The target is a bacterial DUF1643 domain-containing protein. Its site consists mostly of loops, where several lysines lie near a tyrosine and two leucines, with a few further residues supplied by helices.

The target sequence is: MRKGTDRSGAIFSDCENYRYSLWRIWDDDRPYVAFIGLNPSTADELKDDPTVARCRRYAEAWNYGGMYMLNLFAFRATQPEVMKGAKDPVGRDNDKRIMSVVKEAGLVMAIWGNHGAHRNRSVEVMGWLKNLNCLKVNKSGEPCHPLYLKKNLKPKPFAGVQRLKARVPA

The starting design, a helical minibinder of 63 residues, is: SPTRSRRVLAAAVRTGSPAVIVDVLDRHQDDGDPDIARRINDPDFTNALVDGDFAEAARILLQ

Folding the sequences together gives this model.
Amino acid sequence: MRKGTDRSGAIFSDCENYRYSLWRIWDDDRPYVAFIGLNPSTADELKDDPTVARCRRYAEAWNYGGMYMLNLFAFRATQPEVMKGAKDPVGRDNDKRIMSVVKEAGLVMAIWGNHGAHRNRSVEVMGWLKNLNCLKVNKSGEPCHPLYLKKNLKPKPFAGVQRLKARVPA
Amino acid sequence: SPTRSRRVLAAAVRTGSPAVIVDVLDRHQDDGDPDIARRINDPDFTNALVDGDFAEAARILLQ
């Protein structure tokens, strides 16, 4: 269910328990940044939450014309423990939406934090992505959540290949 | 003992308000104080904030 405008909008599931993407576009003549977070919080087609607001500031500082917020898990919750308890935290249409948005992105940023390891999801999603970037890396090897990081950080390559876990030998 | 700046940051962290915490951290990152910079750039600090463990985040600032 698409809500909002071409410049400020979001796509939700019909039940509204899932948000598959959110966008803010301020300059159509420049590419956008695709951020991949943990899961949606309170932001919608009109209202930013603190994380979306921070990501917008980063994209503006890096001279991009817009941003998309995507998530490892599309299930809407303000606390990770609520999302982790959901029967289907990913959501049916999430993988397709991630792939379609990142295809046209000028920059793809991993920002999902330590909880991205839940259900091996960060490893799974990194298997589809190329040229992934981050702001900073946690001791766990997961990318840092952006909200409380320095405002003047710049994207750096994220070593996704080294983070892929081989459950079964080739 | 912790400096006045570290105590001010710890008080802001204890509010638990993302807007207050972001504002105070942004103001202090340009401070040039290496003791502050080291602590606020520690991933353990920022992860405590993300997890809502503001007591642990404040402890890291004051240790």
């Amino acid at each position: 269910m698409r809500k909002g405008t071409d410049r400020s909008g979001a796509i939700f599931s019909d039940c509204e328990n899932y948000r598959y993407s959110l966008w803010r576009i301020w300059d159509d003549d420049r590419p956008y940044v695709a951020f991949i977070g943990l899961n949606p919080s309170t932001a919608d087609e009109l209202k930013d939450d603190p994380t979306v607001a921070r990501c917008r500031r980063y994209a503006e500082a890096w001279n991009y014309g817009g941003m998309y917020m995507l998530n490892l898990f599309a299930f809407r919750a303000t606390q990770p423990e609520v999302m982790k308890g959901a029967k289907d935290p990913v959501g049916r249409d999430n993988d397709k939406r991630i792939m379609s948005v990142v295809k046209e992105a000028g920059l793809v940023m991993a920002i999902w934090g330590n909880h991205g390891a839940h259900r091996n999801r960060s490893v799974e999603v990194m298997g589809w992505l190329k040229n992934l970037n981050c702001l900073k890396v946690n001791k766990s090897g997961e990318p840092c959540h952006p909200l409380y990081l320095k405002k003047n950080l710049k994207p750096k390559p994220f070593a996704g290949v080294q983070r892929l876990k081989a459950r079964v030998p080739a | 003992s912790p400096t006045r700046s570290r105590r001010v940051l710890a008080a802001a962290v204890r509010t638990g308000s993302p807007a207050v915490i972001v504002d105070v951290l942004d103001r202090h990152q340009d401070d040039g104080d290496p003791d502050i910079a080291r602590r606020i750039n520690d991933p353990d600090f920022t992860n405590a904030l993300v997890d809502g463990d503001f007591a642990e985040a404040a402890r890291i600032l004051l240790q």

Every structure and effect described here comes from computational prediction rather than measurement. Each mutant is compared with the baseline, the best design up to that point.

## Position 49

Binding with phenylalanine in place of the binder's Leu49 is predicted to be far worse than that of the baseline. Leu49, in helix 4, rests against target Tyr148, whereas the mutant cannot be placed on the target with confidence. The aromatic ring may fit poorly in the space that leucine fills. The edit is dropped.

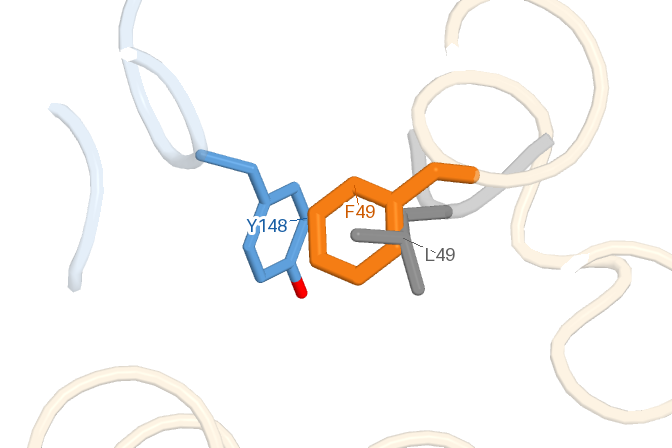
Phenylalanine (orange) in place of Leu49 (gray), laid onto the baseline pose beside target Tyr148 (blue). Dashes in these pictures mark polar contacts in a single prediction; a bond that most other predictions lack is treated as absent in the text.

## Positions 22 and 49

Tyrosine in place of Val22, with phenylalanine in place of Leu49, is expected to make a far looser binder. Val22, in helix 2, lies against target Leu147 and Tyr148, but the mutant has no reliable pose and is discarded. Phe49 does comparable damage alone, so the tyrosine's effect is unknown.

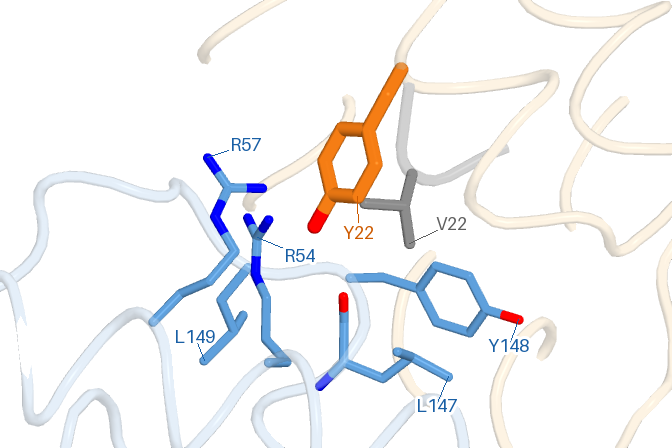
Tyrosine in place of Val22, laid onto the baseline pose near target Arg54, Leu147 and Tyr148.

## Positions 29, 41 and 49

With glutamate in place of Gln29, leucine in place of Asn41 and phenylalanine in place of Leu49, predicted binding falls sharply. In the baseline, Gln29 (helix 2) and Asn41 (helix 3) both meet target Lys150. The mutant yields no trustworthy complex, and Phe49 again obscures its companions' effects. The baseline stands.

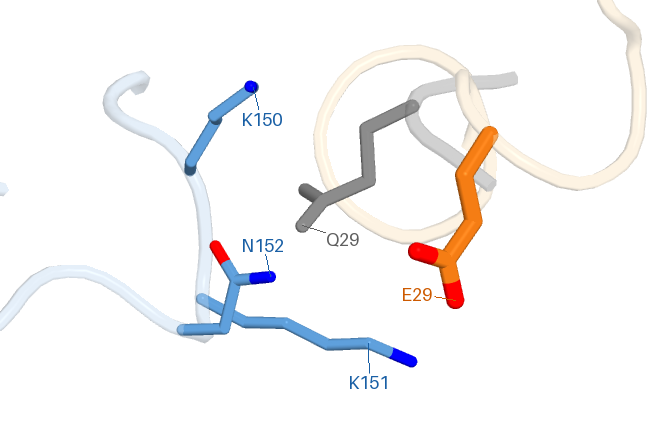
Glutamate in place of Gln29, laid onto the baseline pose near target Lys150, Lys151 and Asn152.

## Positions 18 and 47

Modelled binding with alanine in place of Pro18 and glycine in place of Asn47 is worse than that of the baseline. Ala18, in helix 2, preserves the contact with target Pro50, but Gly47, in helix 4, gives up the hydrogen bond to target Asn138. Binder Asn41 also leaves target Lys136 and Lys150, and binder Asp44 loses its salt bridge to target Lys139. Glycine may loosen this region, although neither edit is tested alone. Both are dropped.

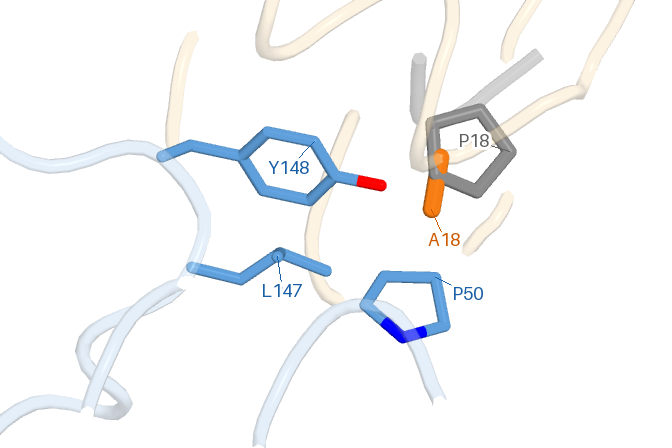
Alanine in place of Pro18, with target Pro50, Leu147 and Tyr148.

## Positions 47 and 49

Glutamate in place of Asn47 and arginine in place of Leu49 are predicted to make the binder far looser. The original residues engage target Asn138 and Tyr148, respectively, while the mutant finds no dependable placement. Burying a charge against the tyrosine is a plausible cost, but the edits cannot be separated, and neither is kept.

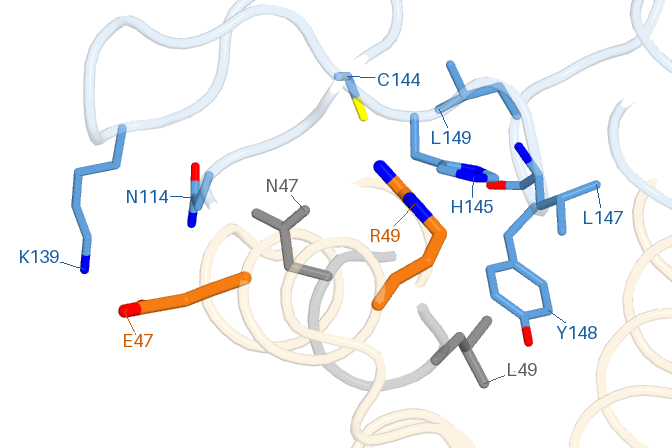
Arginine in place of Leu49 and glutamate in place of Asn47, with target Lys139, His145 and Tyr148.

## Position 26

With asparagine in place of Asp26, computed binding goes down. This helix 2 aspartate forms a salt bridge with target Arg54 and lies against target Lys151; asparagine offers only a hydrogen bond to the arginine. Since the two side chains are similar in shape, the negative charge probably matters. Asp26 stays.

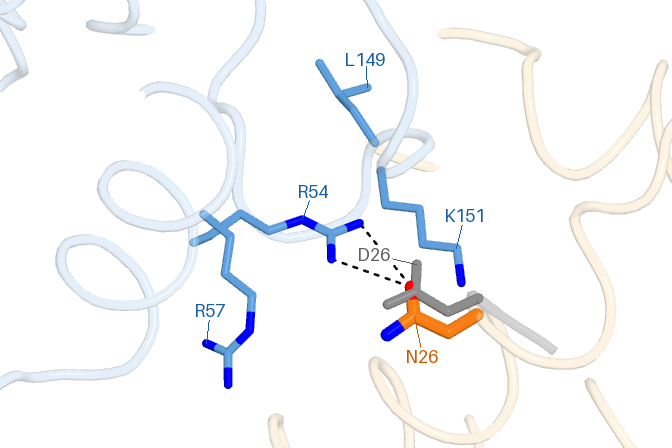
Asparagine in place of Asp26, with target Arg54, Arg57 and Lys151.

## Position 43

Binding with threonine in place of Pro43 is predicted to be better than that of the baseline. The proline, in helix 4, only grazes target Lys136 and Asn138, whereas threonine settles against that lysine. Closer packing, perhaps allowed by a less constrained backbone, may account for the gain. Thr43 enters the baseline.

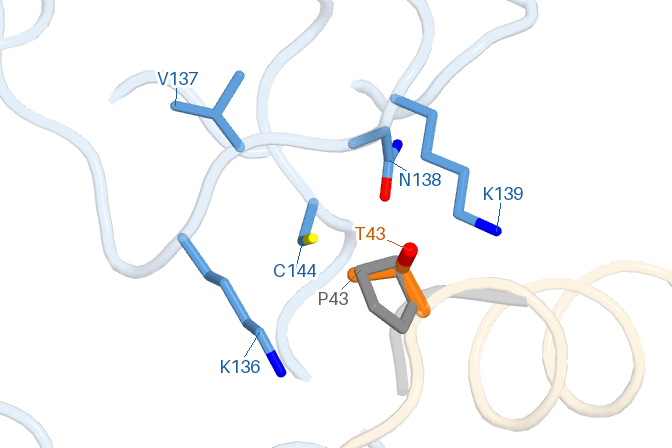
Threonine in place of Pro43, with target Lys136, Asn138 and Lys139.

## Positions 21 and 49

Phenylalanine in place of Ile21 and valine in place of Leu49 are expected to give a much looser binder. Ile21, in helix 2, shares target Tyr148 with Leu49, and the mutant's position on the target is uncertain. Enlarging one partner while shortening the other may spoil the fit around the ring. Neither edit is retained.

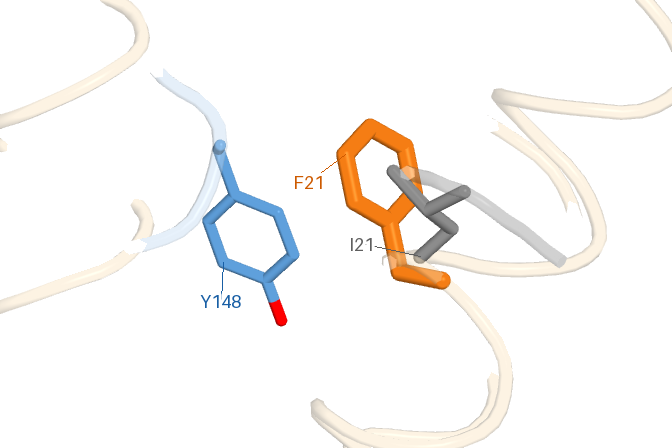
Phenylalanine in place of Ile21, with target Tyr148.

## Positions 37 and 41

With leucine in place of Ala37 and aspartate in place of Asn41, both in helix 3, predicted binding goes up. Asp41 keeps its backbone hydrogen bond to target Lys136 and its contact with target Lys150, and adds a salt bridge to the former. Leu37 brushes target Lys150, where alanine has no lasting contact, and binder Asp30 recovers the salt bridge to target Lys151 seen in the starting design. Charge pairing is a reasonable explanation, though neither edit is isolated. Both are carried forward.

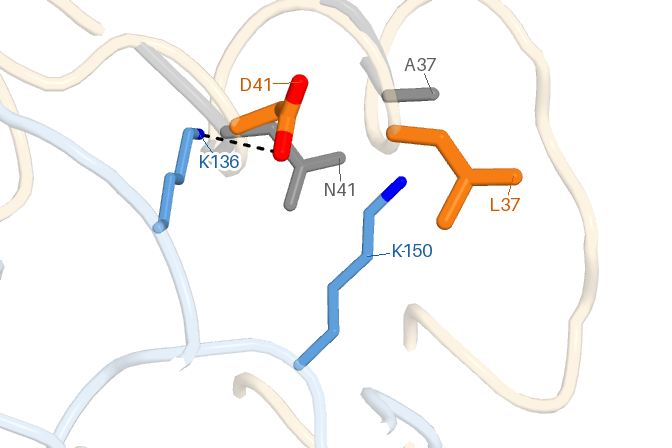
Aspartate in place of Asn41 and leucine in place of Ala37, with target Lys136 and Lys150.

## Position 40

Computed binding with leucine in place of Ile40 is worse than that of the baseline. This helix 3 position, previously without a stable contact, now meets target Lys150. However, binder Asp41 loses both its packing against that lysine and its salt bridge to target Lys136, and binder Thr46 leaves target Tyr148. The new contact seems to displace more useful ones, and Ile40 stays.

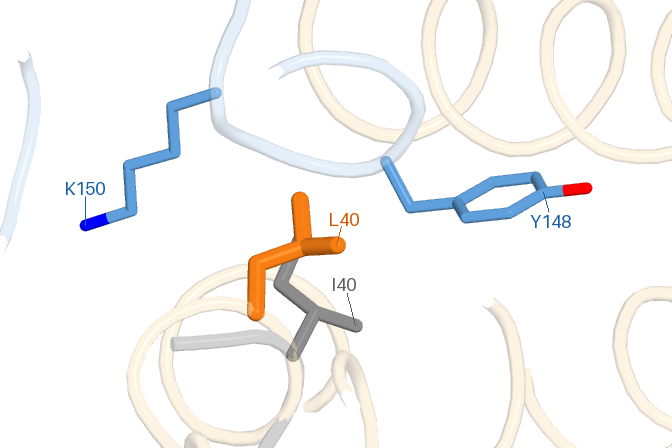
Leucine in place of Ile40, with target Tyr148 and Lys150.

## Positions 29, 37 and 58

Glutamate in place of Gln29, isoleucine in place of Leu37 and valine in place of Ala58 are predicted to make a tighter binder. Glu29 retains the contact with target Lys150 and the hydrogen bond to the backbone of target Lys151. It also packs against the latter and hydrogen-bonds to the backbone and side chain of target Asn152. Ile37, like leucine, only skims target Lys150, and position 58, in helix 5, still makes no lasting contact. The contacts point to glutamate, which should suit this basic loop, but do not establish it as the cause. All three edits join the baseline.

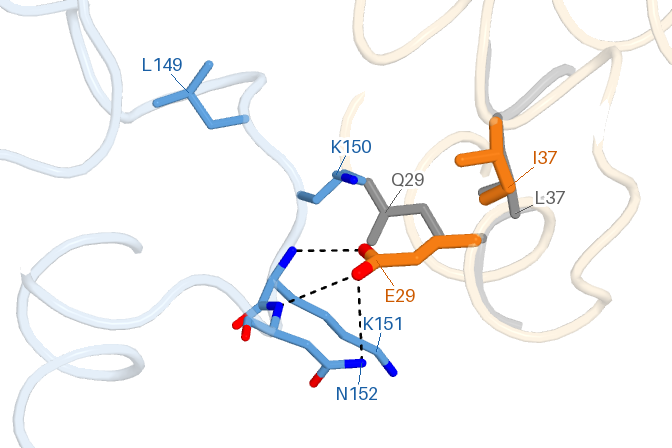
Glutamate in place of Gln29 and isoleucine in place of Leu37, with target Lys150, Lys151 and Asn152.

## Position 49 again

With alanine in place of Leu49, modelled binding drops steeply. The leucine's packing against target Tyr148 gives way to a complex with no reliable arrangement. Since the larger phenylalanine also fares badly, the position appears to need leucine's particular size and shape. Leu49 stays.

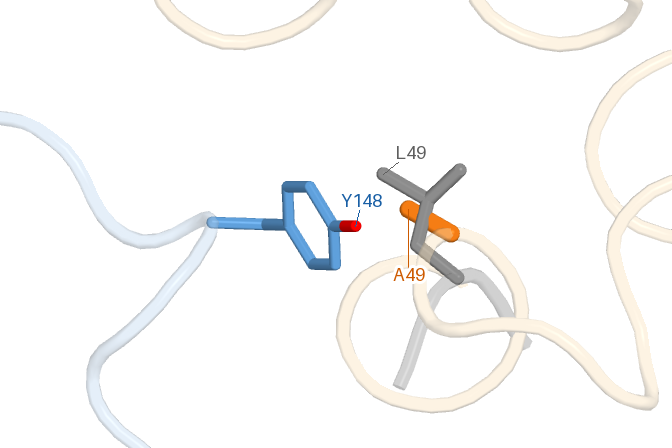
Alanine in place of Leu49, laid onto the baseline pose beside target Tyr148.

## Positions 21 and 29

Binding with leucine in place of Ile21 and aspartate in place of Glu29 is predicted to be far worse than that of the baseline. The original residues hold target Tyr148 and the target's Lys150 to Asn152 stretch, respectively; the mutant cannot be positioned confidently. Both edits preserve chemical character, suggesting that geometry matters. The pair is dropped.

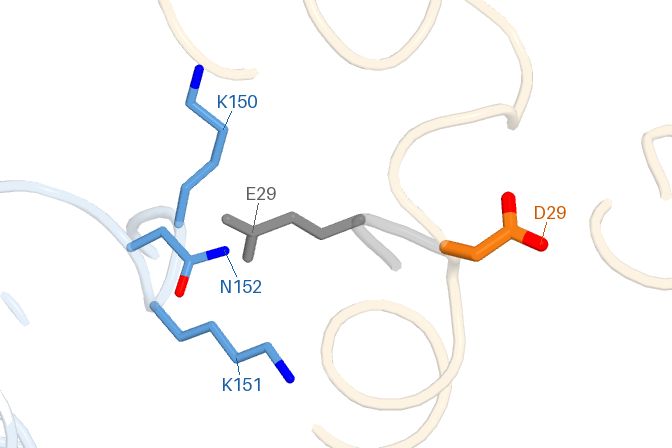
Aspartate in place of Glu29, laid onto the baseline pose near target Lys150, Lys151 and Asn152.

## Position 29

Aspartate in place of Glu29, on its own, is expected to make the binder looser. It loses the hydrogen bonds to target Lys151 and Asn152 and only grazes target Lys150 and Lys151. The salt bridges from binder Asp30 to target Lys151 and from binder Asp41 to target Lys136 also disappear. With charge unchanged, shorter reach is the likely problem, and Glu29 stays. The milder loss implies that Leu21 adds to the damage in the preceding mutant.

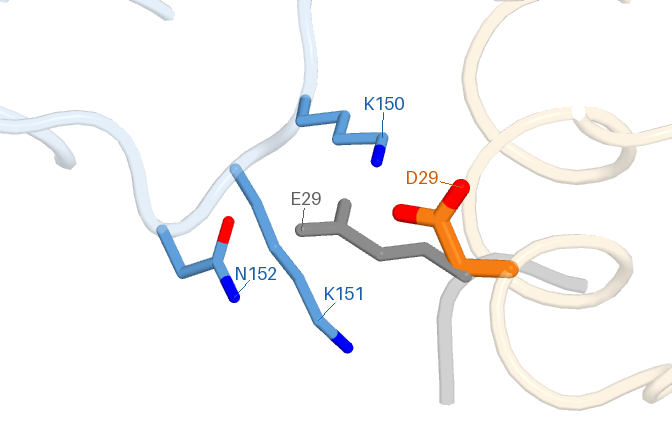
Aspartate in place of Glu29, with target Lys150, Lys151 and Asn152.

## Position 39

With lysine in place of Arg39, predicted binding declines. Neither side chain, in helix 3, consistently touches the target, although binder Asp41 loses its packing against target Lys150. The contacts do not explain how this arises. Arg39 is retained.

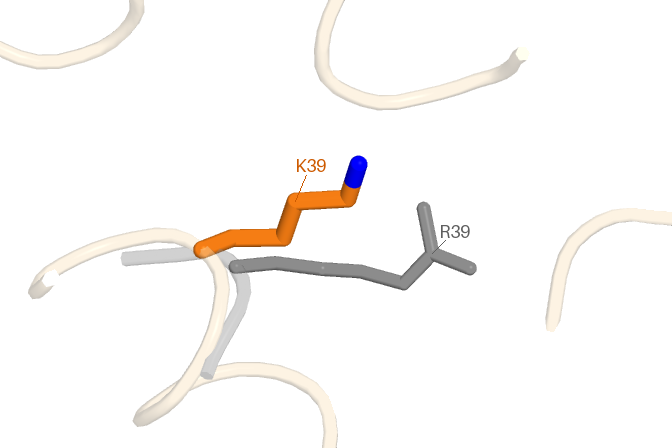
Lysine in place of Arg39, with no target residue near enough to be drawn.

## Positions 18, 46 and 51

Modelled binding with tyrosine in place of Pro18, phenylalanine in place of Thr46 and threonine in place of Asp51 is far worse than that of the baseline. Before the edits, Pro18 meets target Pro50, while in helix 4 Thr46 lies against target Tyr148 and Leu149 and Asp51 lightly touches target His115. The mutant has no convincing pose. Its aromatic rings may crowd the interface, but no single edit can be blamed, and none is kept.

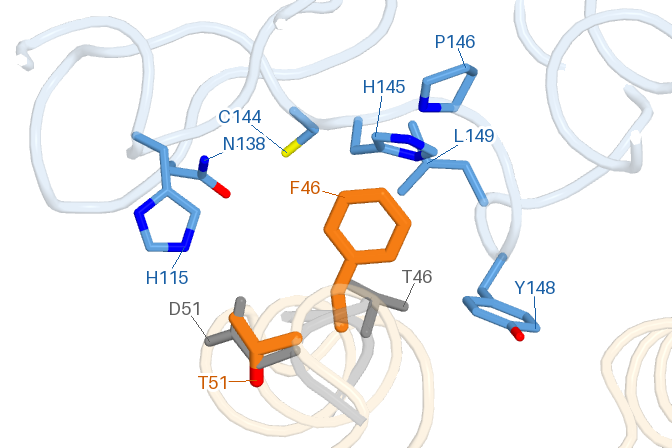
Phenylalanine in place of Thr46 and threonine in place of Asp51, laid onto the baseline pose near target His115, Tyr148 and Leu149.

## The resulting design

The best design overall carries Glu29, Ile37, Asp41, Thr43 and Val58. Its interface is modelled with confidence, and its predicted binding is far better than that of the starting design.

Its sequence is: SPTRSRRVLAAAVRTGSPAVIVDVLDRHEDDGDPDIIRRIDDTDFTNALVDGDFAEAVRILLQ

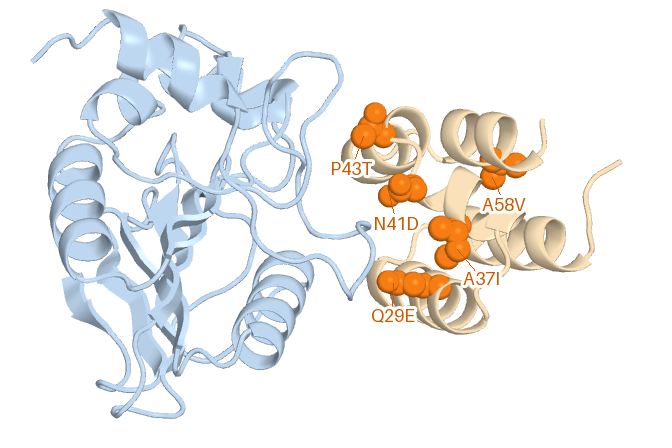
The whole final complex, with the target in pale blue, the binder in pale orange and side chains that differ from the start as orange spheres.

The predictions favor a closely fitted, largely aliphatic surface around target Tyr148, formed by binder Ile21, Val22, Leu25, Thr46, Leu49 and Val50. The evidence is firmest for leucine at position 49, where both a larger and a smaller side chain are very costly.

Around this core, they favor acidic residues facing the target's basic ones. Binder Asp26 pairs with target Arg54, Asp30 with target Lys151, Asp41 with target Lys136 and Lys150, and Asp44 with target Lys139. Binder position 29 does better with glutamate's reach than with aspartate's, and position 43 with threonine than with proline.

The predictions argue against reshaping the core, neutralizing binder Asp26 and, less certainly, removing the hydrogen bond from binder Asn47 to target Asn138. They also favor keeping binder Arg39 and Ile40, where even conservative edits weaken computed binding although neither residue steadily touches the target.